Side-chain requirements for a minibinder against a BolA family protein

The target is a BolA family transcriptional regulator from unclassified Candidatus Gracilibacteria, or possibly one domain of it: MNNLYIEVEKRLRNVFGENVNIDFHDEKGDGKHFYLYIVSDIFEGKSRVERSKVVYSLLDDLLKTDYIHALRLKLKTNSEIIN

The starting design is a 94-residue minibinder: MSADELLDYILENLSSPISERERERRLREVLSGRFSDEELEEMFESVYDLVKEMKKHGVKVSREGLEFIKDVAREGPSERLREIARLILREAAQ

The site combines a helical face, running from target Arg48 through Tyr56 to Lys64, with strands carrying His33 and Ala70 to Lys76. The binder's first helix lies against Arg48 and the strands, while its third follows the helical face. All structures and binding effects described here are predicted by computation, and none has been measured. Each design is made from, and compared with, the best so far, called the template.

(1) Tyr9Trp + Ser15Gly alters the binder's first helix, where Tyr9 has no stable target contact and Ser15 hydrogen-bonds to the backbone of target Leu71. This variant is predicted to bind more strongly than the starting design, and it becomes the template. Trp9 makes no stable contact either, and Gly15 only grazes target Ala70. The contacts do not explain the gain, and neither edit can be credited alone.

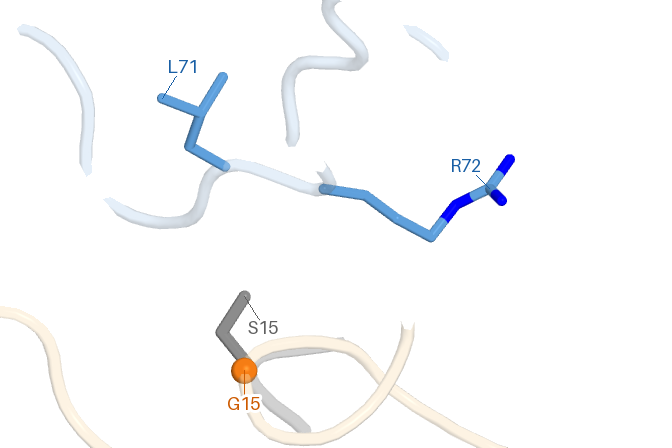
Ser15Gly near target Leu71 and Arg72, with the old side chain gray, the new residue orange and target residues blue. Only one of the repeated predictions is pictured each time, with dashes for its possible hydrogen bonds; a bond that most other predictions lack is treated as absent in the text.

(2) Asp8Trp + Ser46Arg replaces a first-helix aspartate salt-bridged to target Arg48 and Lys76, and a third-helix serine that brushes target Val49. The predicted effect on binding is strongly unfavorable. Trp8 rests against both basic residues without balancing their charge, while Arg46 still only brushes Val49. Loss of the Asp8 bridges is a plausible cause, although Arg46 may contribute.

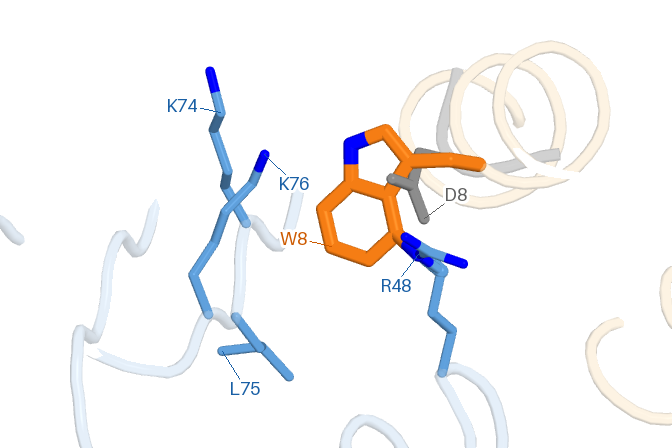
Asp8Trp beside target Arg48, Lys74 and Lys76.

(3) Asp49Ile changes a third-helix residue lying against target Val49. The edit diminishes modelled binding. Isoleucine keeps the same contact and adds none, so matching a hydrophobic neighbor is apparently not enough; the contacts leave the decline unexplained.

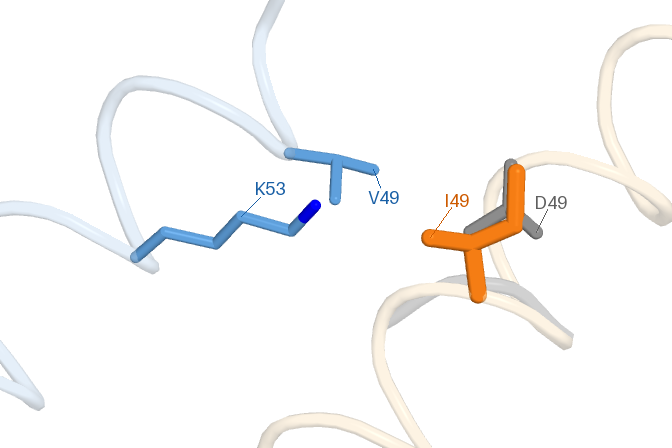
Asp49Ile beside target Val49 and Lys53.

(4) Ser46Thr adds a methyl group to the binder serine that skims target Val49. With it included, the binder is expected to outbind the template, and the edit is carried forward. Thr46 remains marginal, but target Arg48 gains a salt bridge from binder Asp4 and packing from Leu7, while losing packing from Asp8. The benefit may therefore come indirectly, through the seating of the first helix.

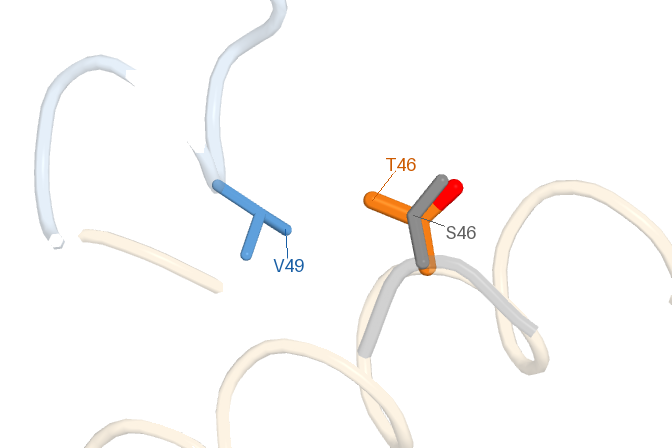
Ser46Thr near target Val49.

(5) His57Val replaces a third-helix histidine that sits against target Tyr56 and Ser57 and hydrogen-bonds to Asp60. The variant is expected to bind far more weakly than the template. Valine touches target Tyr56 and Leu63, and binder Val59 loses contact with Tyr56. The short, apolar side chain cannot bond to Asp60, which probably accounts for part of the loss.

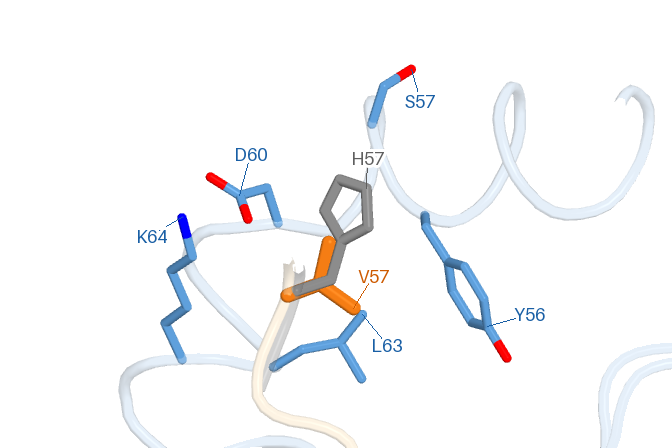
His57Val among target Tyr56, Ser57, Asp60 and Leu63.

(6) His57Met puts a flexible side chain in place of the same histidine, beside target Tyr56, Ser57 and Asp60. The computed verdict is strongly unfavorable. Methionine reaches all three but forms no hydrogen bond, and binder Lys56 loses its backbone bond to target Lys64. Filling the space seems insufficient, even with a new salt bridge from binder Glu53 to target Lys53.

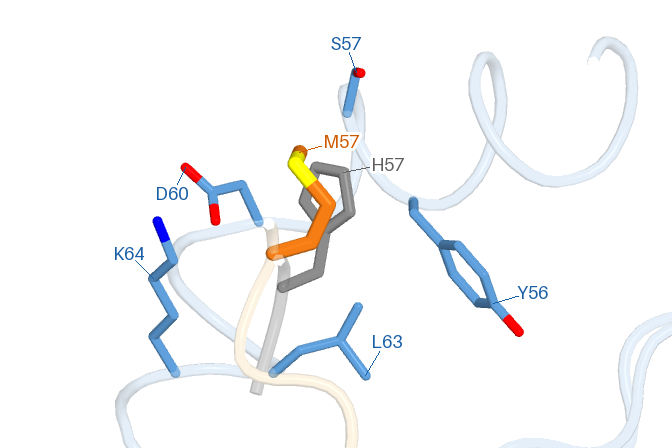
His57Met among target Tyr56, Ser57, Asp60 and Lys64.

(7) Leu11Asp introduces an acid where a first-helix leucine leans on target Arg48. Predicted binding falls sharply. Asp11 makes only glancing contact with target Arg48 and Ser52, and no salt bridge. Arginine offers an aliphatic stem as well as a charge, and this position appears to need hydrophobic bulk against it.

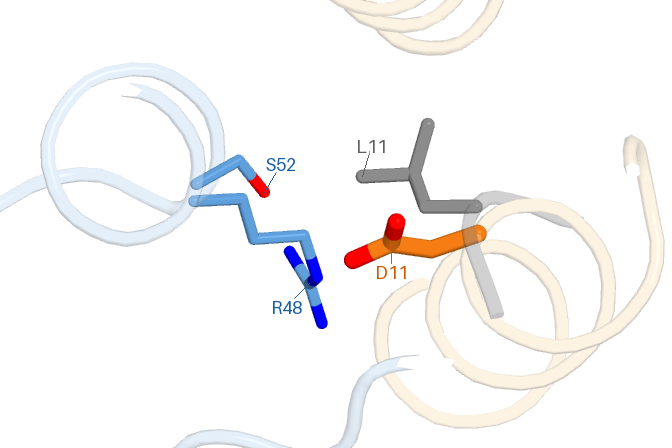
Leu11Asp near target Arg48 and Ser52.

(8) Val47Ala trims a third-helix residue with no persistent target contact. A binder carrying it is predicted to outbind the template, and this design takes over that role. Ala47 also stays off the target, but binder Gly15 gains a backbone-to-backbone hydrogen bond with target Leu71, and binder Glu12 now lies against target Arg72 and salt-bridges Lys74. Binder Pro17 and Val59 lose some packing. The smaller residue may let the helices settle differently against the strand.

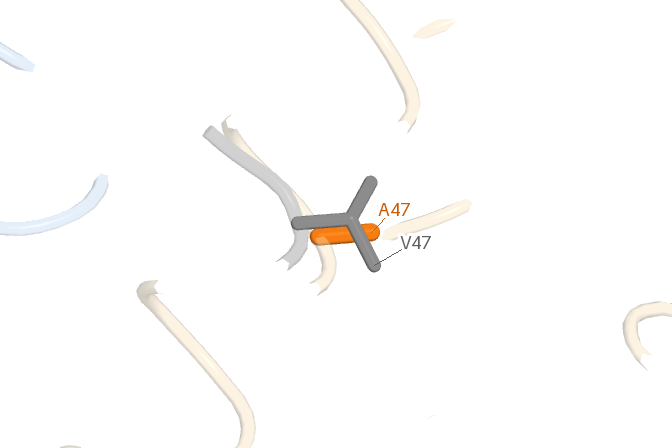
Val47Ala, with no target residue close enough to be drawn.

(9) Met54Arg places a charge where a third-helix methionine rests on target Tyr56. The variant is predicted to show much weaker binding than the template. Arg54 both touches and hydrogen-bonds to Tyr56, yet binder Gly15 and Glu12 lose their bonds to target Leu71 and Lys74, respectively. Accommodating the charged group may disturb the fit along the strand.

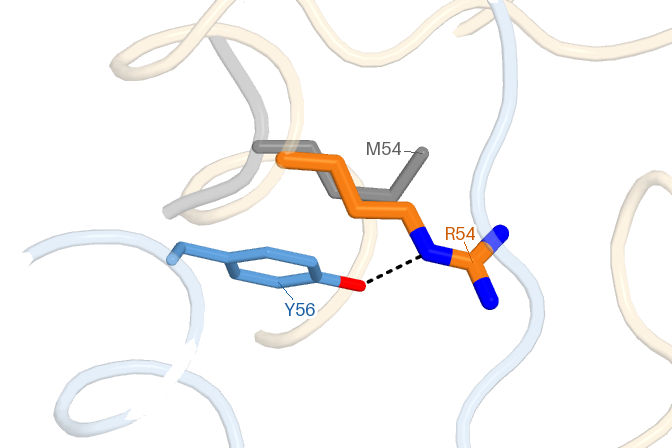
Met54Arg beside target Tyr56.

(10) Gly15Ala + Gly58Ser replaces two binder glycines, the first backbone-bonded to target Leu71, the second in a loop grazing target Leu63 and Lys64. The computed call is unfavorable. Ser58 settles against Lys64, but Ala15 loses the backbone bond, and binder residues 16 to 18 shed contacts. A methyl group may hinder close approach to the strand, though the two edits are not separated.

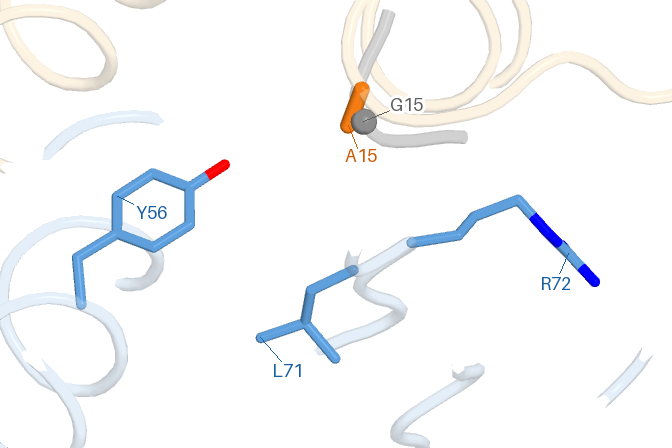
Gly15Ala near target Tyr56, Leu71 and Arg72.

(11) Tyr48Glu + Met54Leu alters the third helix, where Tyr48 has no stable target contact and Met54 meets target Tyr56. The model predicts a large loss of binding. The binder can no longer be placed reliably, so no new contacts can be read. Either weakened internal packing or a poorer fit at Tyr56 could be responsible.

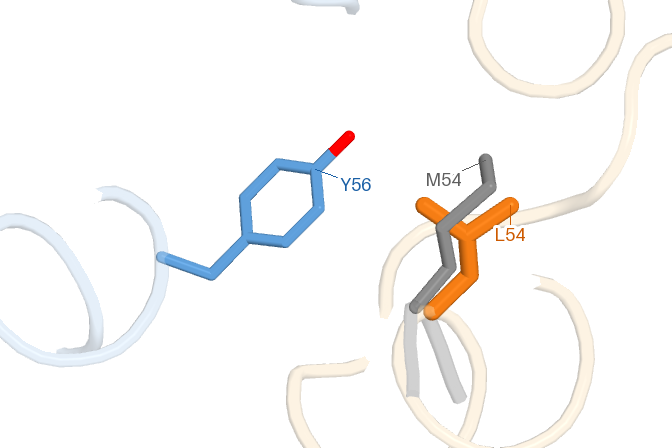
Met54Leu with target Tyr56.

(12) Ser16Met lengthens a binder loop residue touching target Ala70 and Arg72. With this edit, the binder is expected to track the template closely, and the template is retained. Met16 additionally reaches target His33 and Leu71, but binder Glu12 loses its bridge to Arg72 and Gly15 its backbone bond. The gains and losses plausibly cancel.

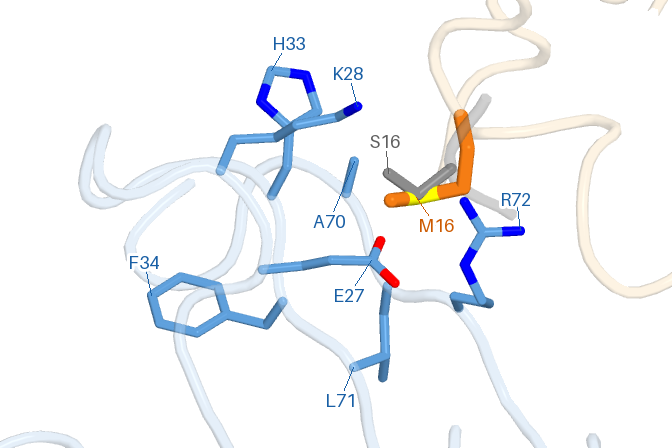
Ser16Met among target His33, Ala70, Leu71 and Arg72.

(13) Asp4Asn neutralizes a first-helix residue salt-bridged to target Arg48. The variant is predicted to bind on par with the template, and it is not adopted. Asn4 hydrogen-bonds to the same arginine, suggesting that a neutral polar partner suffices here.

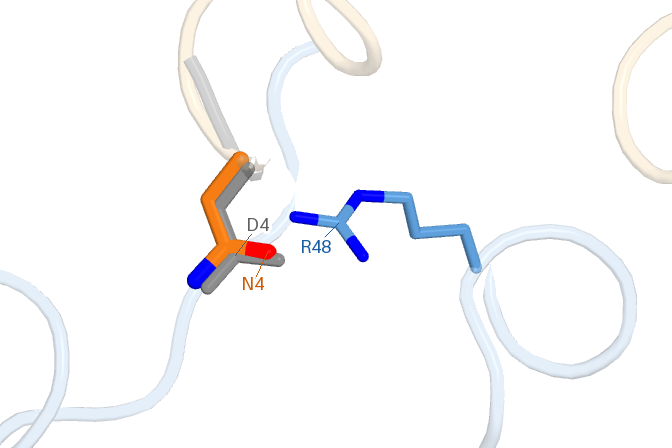
Asp4Asn beside target Arg48.

(14) Asp4Glu extends that same acidic partner of target Arg48 by one methylene group. The predicted effect is neutral, leaving the template unchanged. Glu4 preserves the salt bridge, probably because both side chains can flex to absorb the extra length.

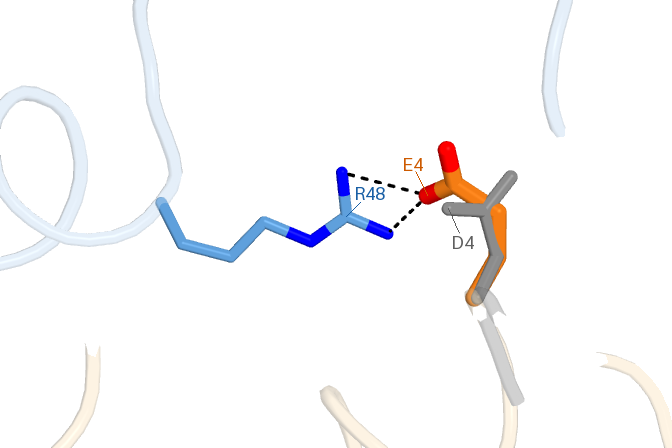
Asp4Glu beside target Arg48.

(15) Gly15Trp installs a large aromatic group where the binder backbone bonds to that of target Leu71. Modelled binding is greatly diminished. Trp15 contacts target Tyr56, Ala70 and Leu71, but the backbone bond disappears, as do the bonds from binder Glu12 to target Lys74 and binder Pro17 to target Lys28. The ring likely holds this segment away from the strand.

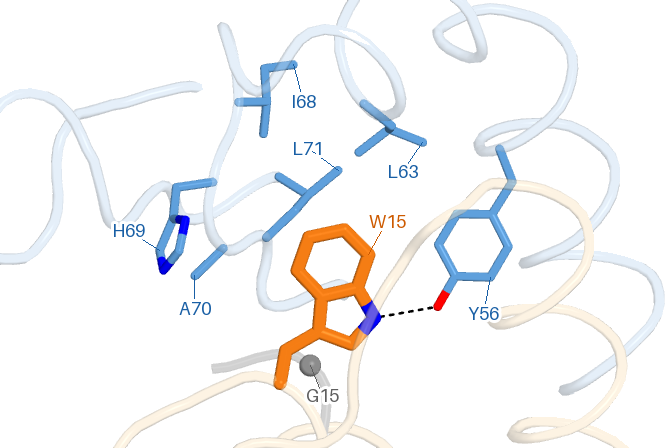
Gly15Trp among target Tyr56, Ala70 and Leu71.

(16) Leu7Gly + His57Arg removes a first-helix side chain lying on target Arg48 and replaces the histidine bonded to target Asp60. With both included, the binder is predicted to underperform the template by a wide margin. Arg57 salt-bridges Asp60 and still touches target Tyr56 and Ser57, but Gly7 has no stable contact and binder Asp4 loses its bridge to Arg48. Glycine may cost both packing and helix stability, although Arg57 could share the blame.

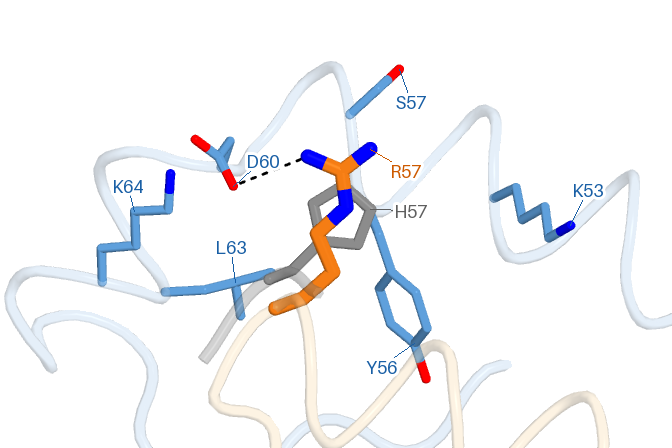
His57Arg among target Tyr56, Ser57 and Asp60.

(17) Ser16Glu makes an acid of the binder loop serine next to target Ala70 and Arg72. The computed effect is strongly unfavorable. Glu16 forms a salt bridge with target Lys28 but also approaches target Glu27, and the backbone bonds of binder Gly15 and Pro17 are lost. Repulsion between the acids probably displaces the loop, since the similarly long but neutral methionine is tolerated.

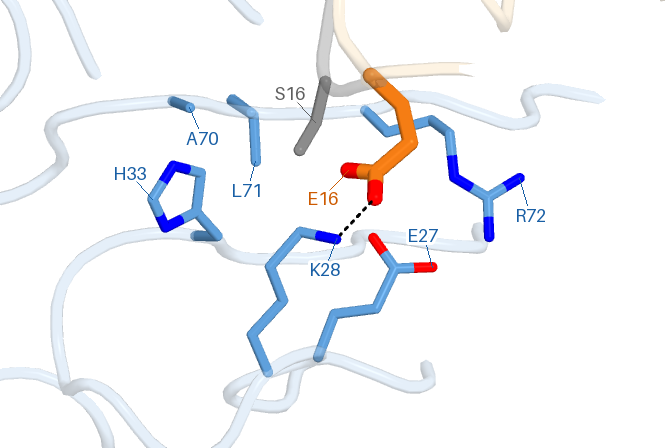
Ser16Glu near target Glu27, Lys28 and Arg72.

The best overall is design 8, which carries Tyr9Trp + Ser15Gly + Ser46Thr + Val47Ala. It is predicted to bind far better than the starting design, with a confidently modelled interface. Its sequence is: MSADELLDWILENLGSPISERERERRLREVLSGRFSDEELEEMFETAYDLVKEMKKHGVKVSREGLEFIKDVAREGPSERLREIARLILREAAQ

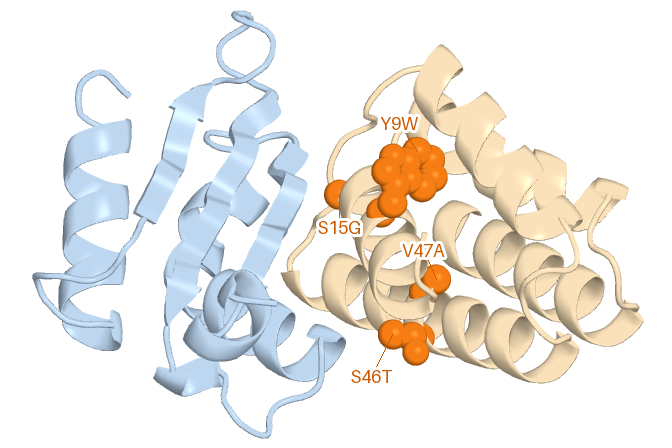
The final complex, with the target pale blue, the binder pale orange and side chains that differ from the start as orange spheres.

The predictions favor a binder that meets target Arg48 with both hydrophobic and acidic groups: leucines at positions 7 and 11, and an aspartate at 8 that also reaches target Lys76. Of these, only Leu11 is tested in isolation. Nearby position 4 accepts aspartate, glutamate or asparagine. On the target's helical face, the favored arrangement is binder Met54 against Tyr56, with binder His57 combining packing and a hydrogen bond to Asp60. Along the target strand, it is binder Glu12 paired with Arg72 and Lys74, a glycine at 15 close to the Leu71 backbone, and an uncharged residue at 16.

The predictions disfavor an acid at binder position 11 or 16, bulk at 15, isoleucine at 49, arginine at 54, and apolar replacements for His57. A new local contact is often accompanied by losses elsewhere. Conversely, binder Thr46 and Ala47 each improve predicted binding with little or no target contact, so small edits that may adjust how the helices sit deserve attention alongside the interface itself.